# Mutating an antibody Fv against a VRR-NUC domain protein

The surface covered by this antibody Fv was largely helical. It combined a nonpolar patch of phenylalanine, alanine and methionine, a basic arginine and lysine pair, and a helix lined with acidic residues and serines. It belonged to a VRR-NUC domain-containing protein from unclassified Spirochaetota. None of these binders was made or assayed, so every structure and binding effect here is a prediction.

Target sequence: MTPEGKVKKRVKDLLSEYGADMYSHWPVINGMGAPSLDMIGCFKGRFIAVETKAGTKTFTERQKITAERIMSAGGKVILVNDVSGFDDLKEWLESVNSQGNEKHSPPSKESK

Starting Fv: VH: QVQLLESGAVLARPGTSVKISCKASGFTLSSYSMHWVKQRPGQGLEWIGGNIQIFDKIMYDPKFQGRVTITADTSTSTVFMELSSLRSEDTAVYYCARERHSSLYYWGQGTLVTVSS VL: DIQMTQSPSSLSASVGDRVTITCKASQDIYGELSWYQQKPEKAPKSLIYYAKSLADGVPSRFSGSGSGTDYTLTISSLQPEDFATYYCLQNNAYPLTFGGGTKVEIK

Backbone model:
Amino acid sequence: MTPEGKVKKRVKDLLSEYGADMYSHWPVINGMGAPSLDMIGCFKGRFIAVETKAGTKTFTERQKITAERIMSAGGKVILVNDVSGFDDLKEWLESVNSQGNEKHSPPSKESK
Amino acid sequence: QVQLLESGAVLARPGTSVKISCKASGFTLSSYSMHWVKQRPGQGLEWIGGNIQIFDKIMYDPKFQGRVTITADTSTSTVFMELSSLRSEDTAVYYCARERHSSLYYWGQGTLVTVSS
Amino acid sequence: DIQMTQSPSSLSASVGDRVTITCKASQDIYGELSWYQQKPEKAPKSLIYYAKSLADGVPSRFSGSGSGTDYTLTISSLQPEDFATYYCLQNNAYPLTFGGGTKVEIK
């Protein structure tokens, strides 16, 4: 297993703990050359994108542009490598999971 | 152990510039976002700007755009903030902070800048 | 820019009281909200991150709640060392923006 593949497995294992509440997709680049992040998903109404890298590597220049666009649109972006990011992903998932107890309906006005 | 040590207090005249530093230890500077925050005497907290790690980009609050320059020196593990064309309203404490969990989790002790005529 | 409206601006309470402080964002910030405590002549101290998670070393009498645009910091039983000014901060969009602060005074 490649070094980056080990990071991906760690992330996949973590996401799997949330069952059906975590919709995840690991896109394959479609040949049009569009930049992508390793994983995109939806967790309890929140868009999440996760990039995995080996060692201390970070986003490529193309990925920085993609990440900025996702965040500007209201999505969450987390980079996970061997030295940082995994704990932040774990804590973010726990935080969003506890918010789901409020029965928030994604992209709809809450009746109050 | 994460520590942020800021440079000492500064007394400056209007129209001059000041450059303050924040020396980081206990982590690799380039792996985390570093921020600067202003607090005028008796007032609240204002975000000035930061070196945003995931974008490798310096971002500023528009209120400070054009007068503030944030830089970093990874070889000395130090971030800097330079404020030009000083005015009396620039008298404040300036904090550096390191991001963790989308929060300003670790703080420097603050640098008092006093601008007096 | 996301406006953070923090209330009240100040309050007085007795030791043992339950204290609540609110922050309202001008748009959804998706739980990207943190709380800070600042005592006179000191740097802010992190209390809560991701709206609800307790920072290291913070007593369990502090808690955070809320989602969307409305967030609350609660001190379940106020202690003498809790007199301070409290701030919220959103980090969902740049520029980062703080609430105006809440000064908590102990009677």

Numbering is sequential along each chain and follows no antibody scheme. Binder residues are marked VH or VL, and unmarked residues are the target's.

In the starting model, CDR-H2 covered the nonpolar patch around F59 and M71, while CDR-H3 reached K76, D88 and E91. CDR-L1 faced R46 and K76, and CDR-L2 lay along the helix from D88 to Q99. Each mutant was built on the best design so far, called the baseline, and compared with it.

## VL K52N

VL K52N reduced predicted binding. In CDR-L2, the lysine had hydrogen-bonded to the backbone of S98 and rested against Q99. A shorter asparagine may have been unable to reach them, but the mutant could not be placed reliably on the target, leaving the cause uncertain. The starting design remained the baseline.

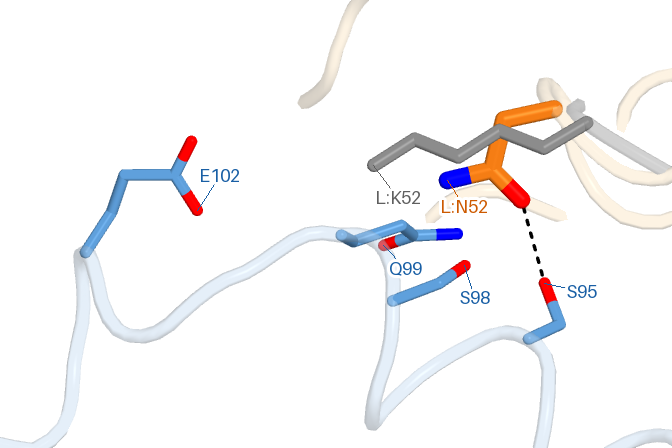
VL K52N near S95, S98 and Q99, with the old side chain in gray, the new one in orange and target residues in blue. These views use one predicted model apiece and draw its polar contacts as dashes; the text follows the consensus of the predictions, so the two can differ.

## VH S102Q

The VH S102Q mutant ranked worse and was dropped. This CDR-H3 serine had formed a hydrogen bond with K76. Glutamine can accept such a bond too, so its extra length was a plausible problem, although the model gave no dependable arrangement in which to check.

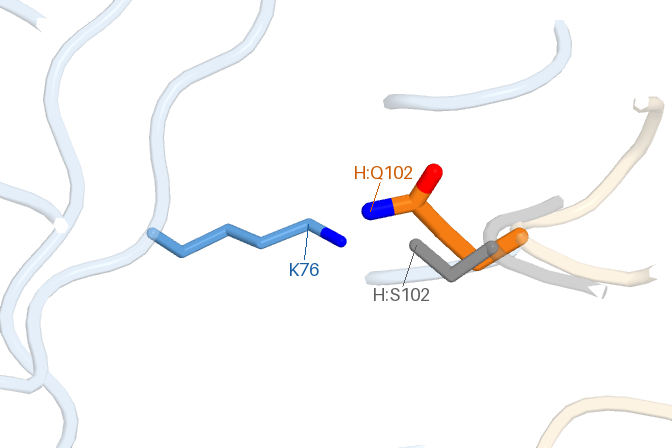
VH S102Q beside target K76.

## VL Y30D

VL Y30D produced a large predicted loss. The CDR-L1 tyrosine had lain against R46 and made a backbone hydrogen bond to it, whereas the mutant's binding mode was unresolved. Aspartate might seem a natural partner for arginine, but its charge apparently could not replace the broad surface of the ring. Tyrosine stayed.

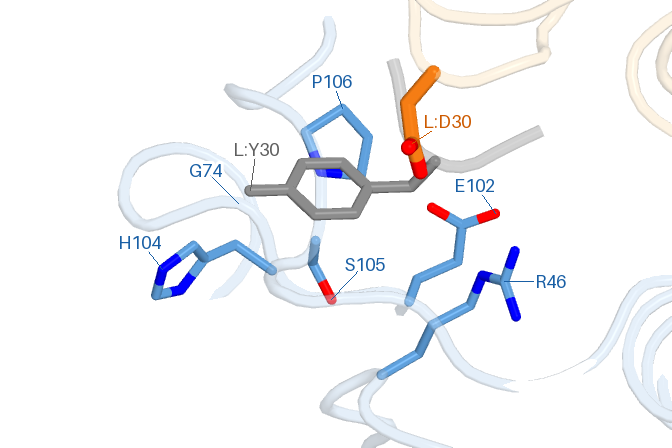
VL Y30D with target residues including R46 and G74.

## VH I54Y

VH I54Y was predicted to impair binding and was discarded. Isoleucine at this CDR-H2 position had sat against F59. Tyrosine could in principle pair with that aromatic ring, yet no convincing complex emerged. Its rigid bulk or polar hydroxyl may have fitted the nonpolar patch poorly.

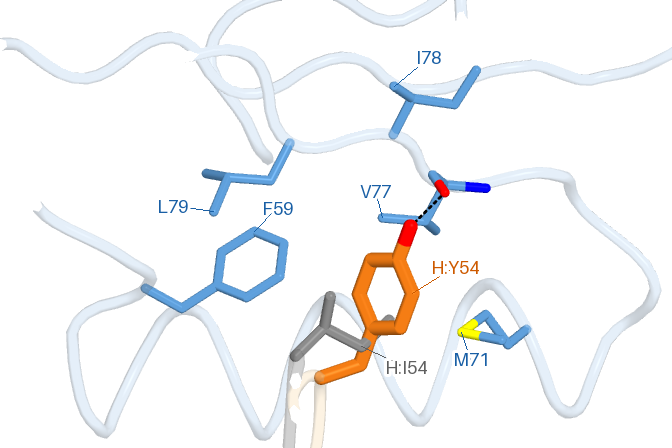
VH I54Y among target F59, M71, V77 and L79.

## VL S53R

VL S53R improved predicted binding. The CDR-L2 serine had only grazed E91 and S95, while arginine formed a salt bridge with E91 and leaned on S95. Nearby, VL K52 gained packing against S98, and VL Y50 lost its backbone hydrogen bond to S95. The likely benefit was a positive charge on a side chain long enough to engage the acidic helix. This mutant became the baseline.

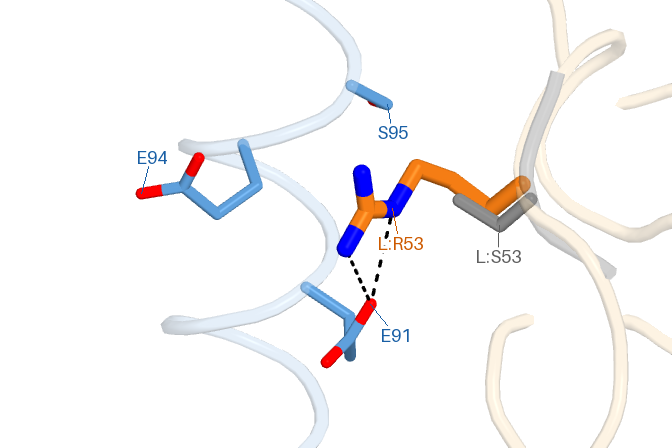
VL S53R alongside target E91, E94 and S95.

## VH I54L

With VH I54L, predicted binding was essentially unchanged. Leucine kept the contact with F59 and added M71 and V77, while VL K52 lost its packing against S98. The extra nonpolar contacts brought no clear advantage, and it was not evident whether the loss elsewhere had offset them. The baseline kept isoleucine.

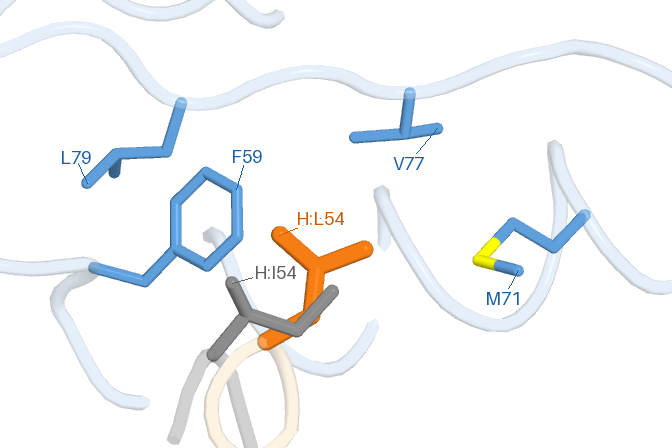
VH I54L with target F59, M71, V77 and L79.

## VL E32M

The modelled interaction became much weaker with VL E32M. In the baseline, this CDR-L1 glutamate had made a salt bridge with K76. The mutant lacked a trustworthy pose, but losing the charge pair was the simplest explanation, since methionine offers similar reach with no charge. The mutation was not kept.

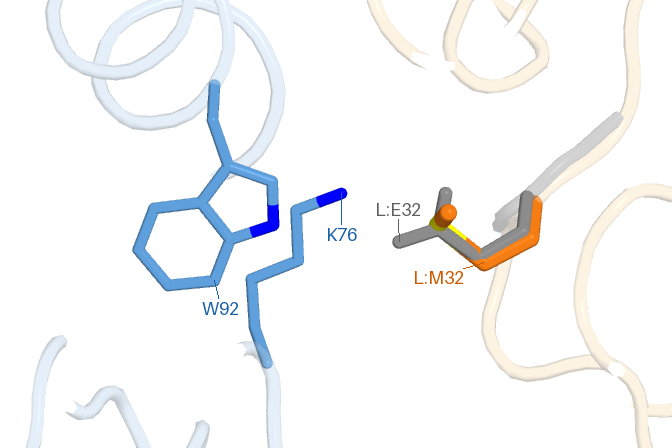
VL E32M laid onto the earlier design's pose, near target K76 and W92.

## VH I54M

VH I54M gave a predicted gain. Methionine touched M71 and L79 as well as the original partner, F59. Its neighbour VH F55 also gained packing against K64, while VL K52 lost its packing against S98.

Leucine had added contacts here without helping, so merely touching more residues was not enough. The flexible, unbranched methionine may have followed the shape of the patch more comfortably. The baseline now carried VH I54M + VL S53R.

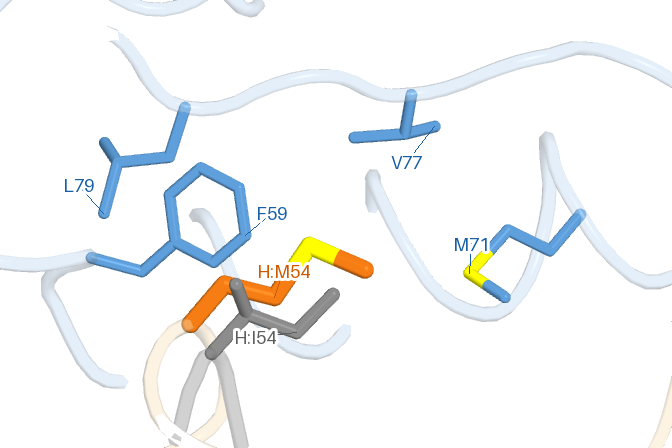
VH I54M amid target F59, M71, V77 and L79.

## VL Y49W

VL Y49W ranked worse than the baseline. This framework tyrosine had both packed against E91 and hydrogen-bonded to it, and tryptophan preserved only the packing. VL R53 picked up a salt bridge with E94, but that did not rescue the mutant. The tyrosine was retained, its hydroxyl seemingly a well-placed donor for the E91 carboxylate.

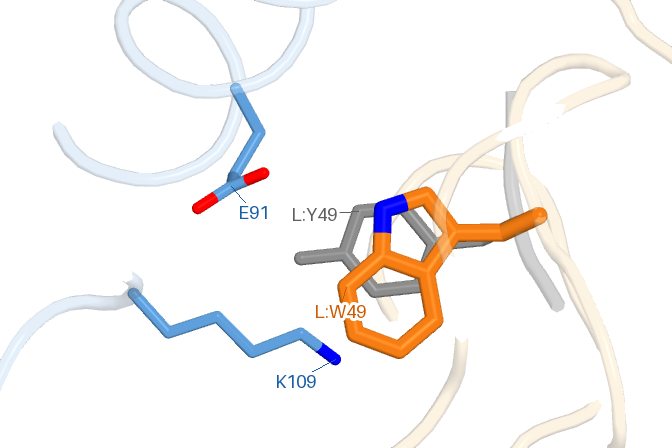
VL Y49W with target E91 and K109.

## VL E32D

Predicted binding fell sharply with VL E32D. Glutamate had rested against K76 while forming the salt bridge, and with aspartate the model found no reliable placement. The charge was the same and the side chain just one methylene shorter, which suggested that reach mattered along with charge. Glutamate stayed in place.

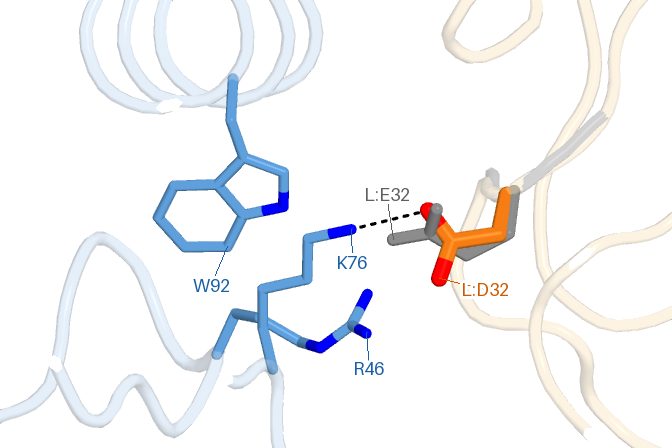
VL E32D near target R46, K76 and W92.

## VH F55Y

VH F55Y weakened the modelled interaction. The CDR-H2 phenylalanine had covered K64, A67, E68 and M71, with a backbone hydrogen bond to K64. Tyrosine kept all of this except the contact with A67. Accommodating the hydroxyl may have nudged the ring away from that small nonpolar residue, and the mutant was set aside.

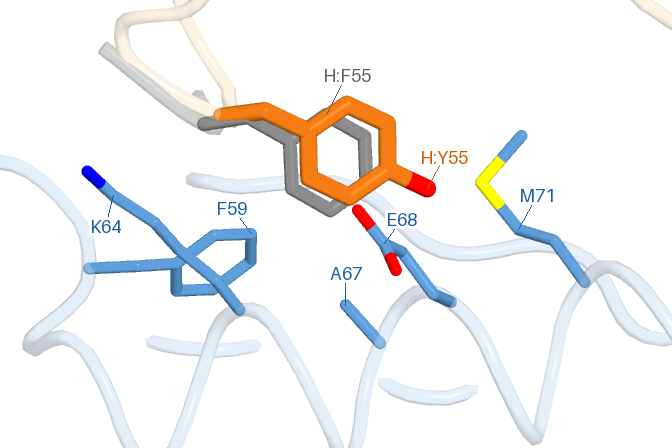
VH F55Y beside target K64, A67, E68 and M71.

## VL R53I

VL R53I led to a predicted loss. Isoleucine only brushed E91 and S95, giving up arginine's salt bridge and packing. Meanwhile, VH H101 gained a hydrogen bond to E91 and lost its packing against D87. A short, branched hydrocarbon was probably a poor match for this polar stretch of helix, and the baseline stood.

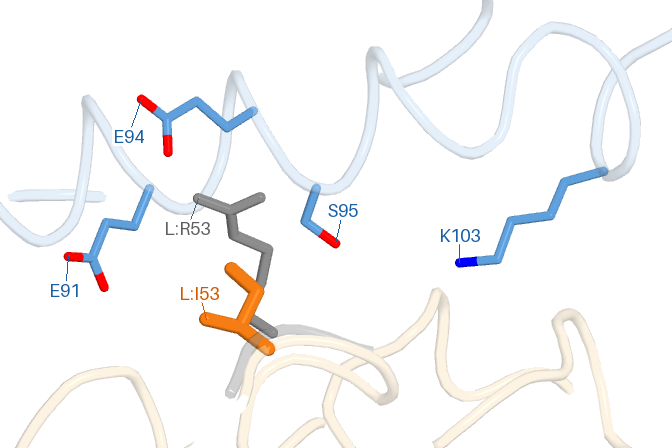
VL R53I near target E91, E94 and S95.

## VH F55E

The VH F55E mutant ranked far worse and was rejected. Phenylalanine had spread across the helix from K64 to M71, but the glutamate version could not be positioned with confidence. Although K64 offered a possible charge partner, the mutation removed the ring and would have put an acid near E68. Either effect could have contributed.

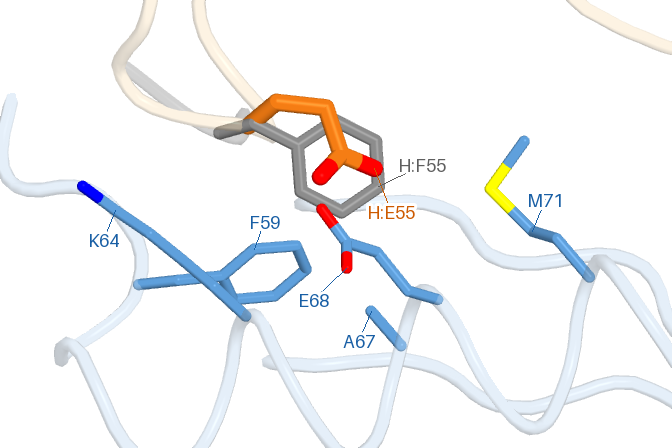
VH F55E superimposed on the earlier design's pose, with target K64, A67, E68 and M71.

## VL R53N

Predicted binding was reduced by VL R53N. Asparagine lost the salt bridge to E91 and made only glancing contact with S95. VH H101 again gained a hydrogen bond to E91, but VH S31 and VH Y32 lost contacts with S84, and VH M54 no longer packed against L79. Serine, isoleucine and asparagine had all trailed arginine, pointing to its length and charge as the useful features. Arginine was kept.

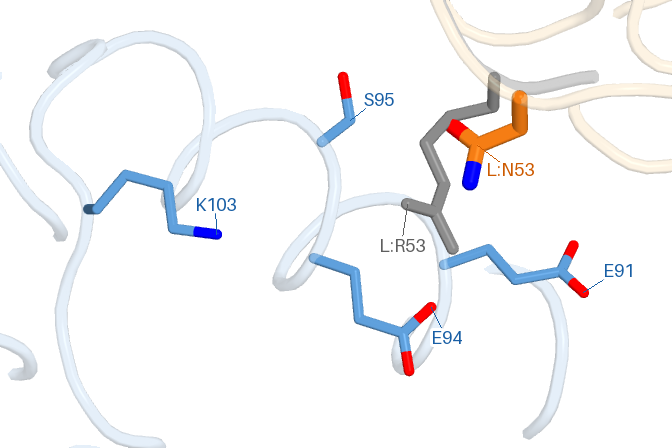
VL R53N with target E91, E94 and S95.

## VL K52N on VH I54M + VL S53R

On this baseline, VL K52N produced a large predicted gain and was carried forward. The lysine had by now been only skimming S95, S98 and Q99. Asparagine settled against S95 and hydrogen-bonded to both its side chain and its backbone, a role that suits a short amide. VL Y50 gained a hydrogen bond to the D88 backbone and recovered its own backbone bond to S95, although VH M54 lost its packing against M71 and L79.

The same mutation had ranked worse in the starting design, where lysine still had firm contacts to lose. The intervening mutations may have shifted CDR-L2 into a position that suited asparagine. VL S53R was the adjacent change, but no mutant separated its role in this reversal from that of VH I54M.

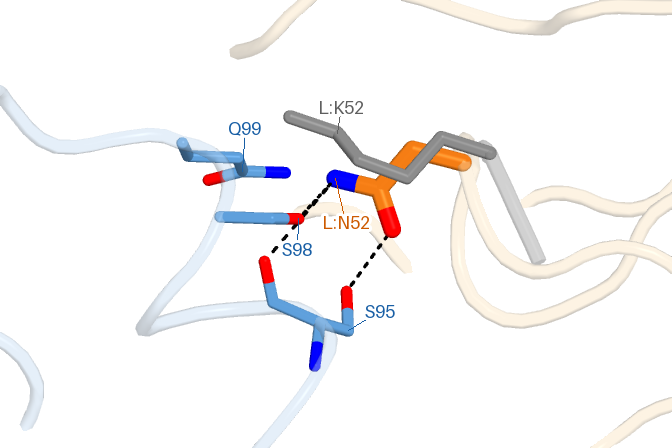
VL K52N alongside target S95, S98 and Q99.

## VH R100H

VH R100H was predicted to impair binding. The CDR-H3 arginine had formed a salt bridge with D87, whereas histidine held no consistent contact with the target. VH S31 and VH Y32 also lost contacts along V83 and S84. New contacts from VH H101 to D88 and from VL Y50 to K76 did not make up the difference. Being shorter and mostly neutral, histidine probably could not sustain the charge pair, and it was not adopted.

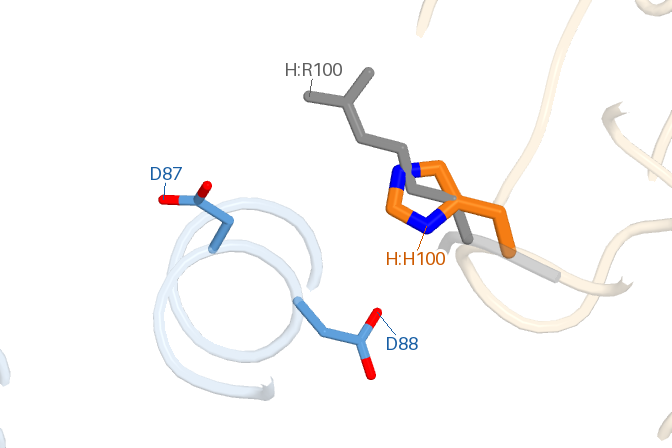
VH R100H beside target D87 and D88.

## VL E32W

VL E32W caused a large predicted loss, leaving the baseline as it was. Glutamate had supplied both packing and a salt bridge at K76, and the tryptophan mutant yielded no credible bound structure. An indole can interact favorably with lysine, but here it apparently could not stand in for the carboxylate.

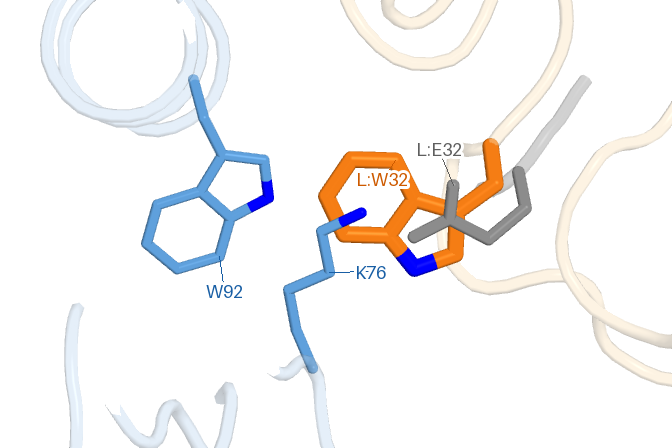
VL E32W with target K76 and W92.

## VH I54M + VL K52N + VL S53R

The best design overall carried VH I54M + VL K52N + VL S53R. It ranked far better than the starting Fv, and its interface was predicted with confidence.

Final Fv: VH: QVQLLESGAVLARPGTSVKISCKASGFTLSSYSMHWVKQRPGQGLEWIGGNIQMFDKIMYDPKFQGRVTITADTSTSTVFMELSSLRSEDTAVYYCARERHSSLYYWGQGTLVTVSS VL: DIQMTQSPSSLSASVGDRVTITCKASQDIYGELSWYQQKPEKAPKSLIYYANRLADGVPSRFSGSGSGTDYTLTISSLQPEDFATYYCLQNNAYPLTFGGGTKVEIK

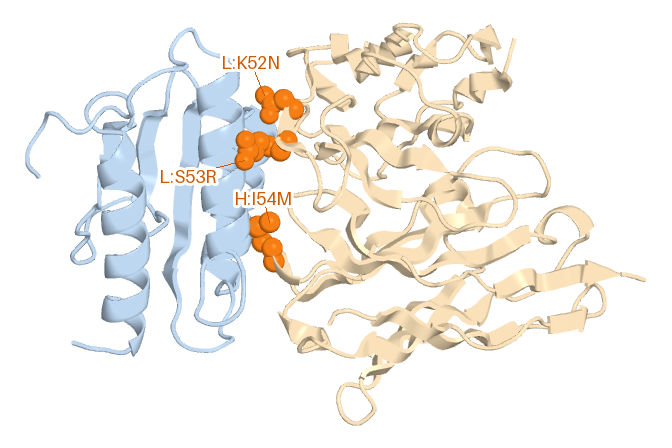
The whole final complex, with the target in pale blue, the binder in pale orange and the side chains of VH I54M + VL K52N + VL S53R as orange spheres.

## What the predictions favored on this target

Along the acidic helix, the predictions favored long basic side chains and well-placed hydrogen bonds. VH R100 paired with D87, VL R53 paired with E91, and VL Y49 offered E91 a hydroxyl. A short amide at VL 52 suited S95, though only in the background containing the other two mutations. VH H101 and VL Y50 also engaged this helix, and VH S31 and VH Y32 met the loop before it, but these positions were never varied.

Around the basic pair, the preference was for glutamate at VL 32 and a small serine at VH 102, both facing K76, with tyrosine at VL 30 near R46. On the nonpolar patch, phenylalanine at VH 55 and flexible methionine at VH 54 ranked best among the residues tried, although the methionine retained only its F59 contact in the final model.

The changes to avoid most, judging by the predicted losses, were shortening or neutralizing VL E32 and replacing the ring of VL Y30 or VH F55 with an acid. Less severe losses argued against giving up either interface arginine, lengthening VH S102, or putting larger aromatics at VH 54, VH 55 or VL 49.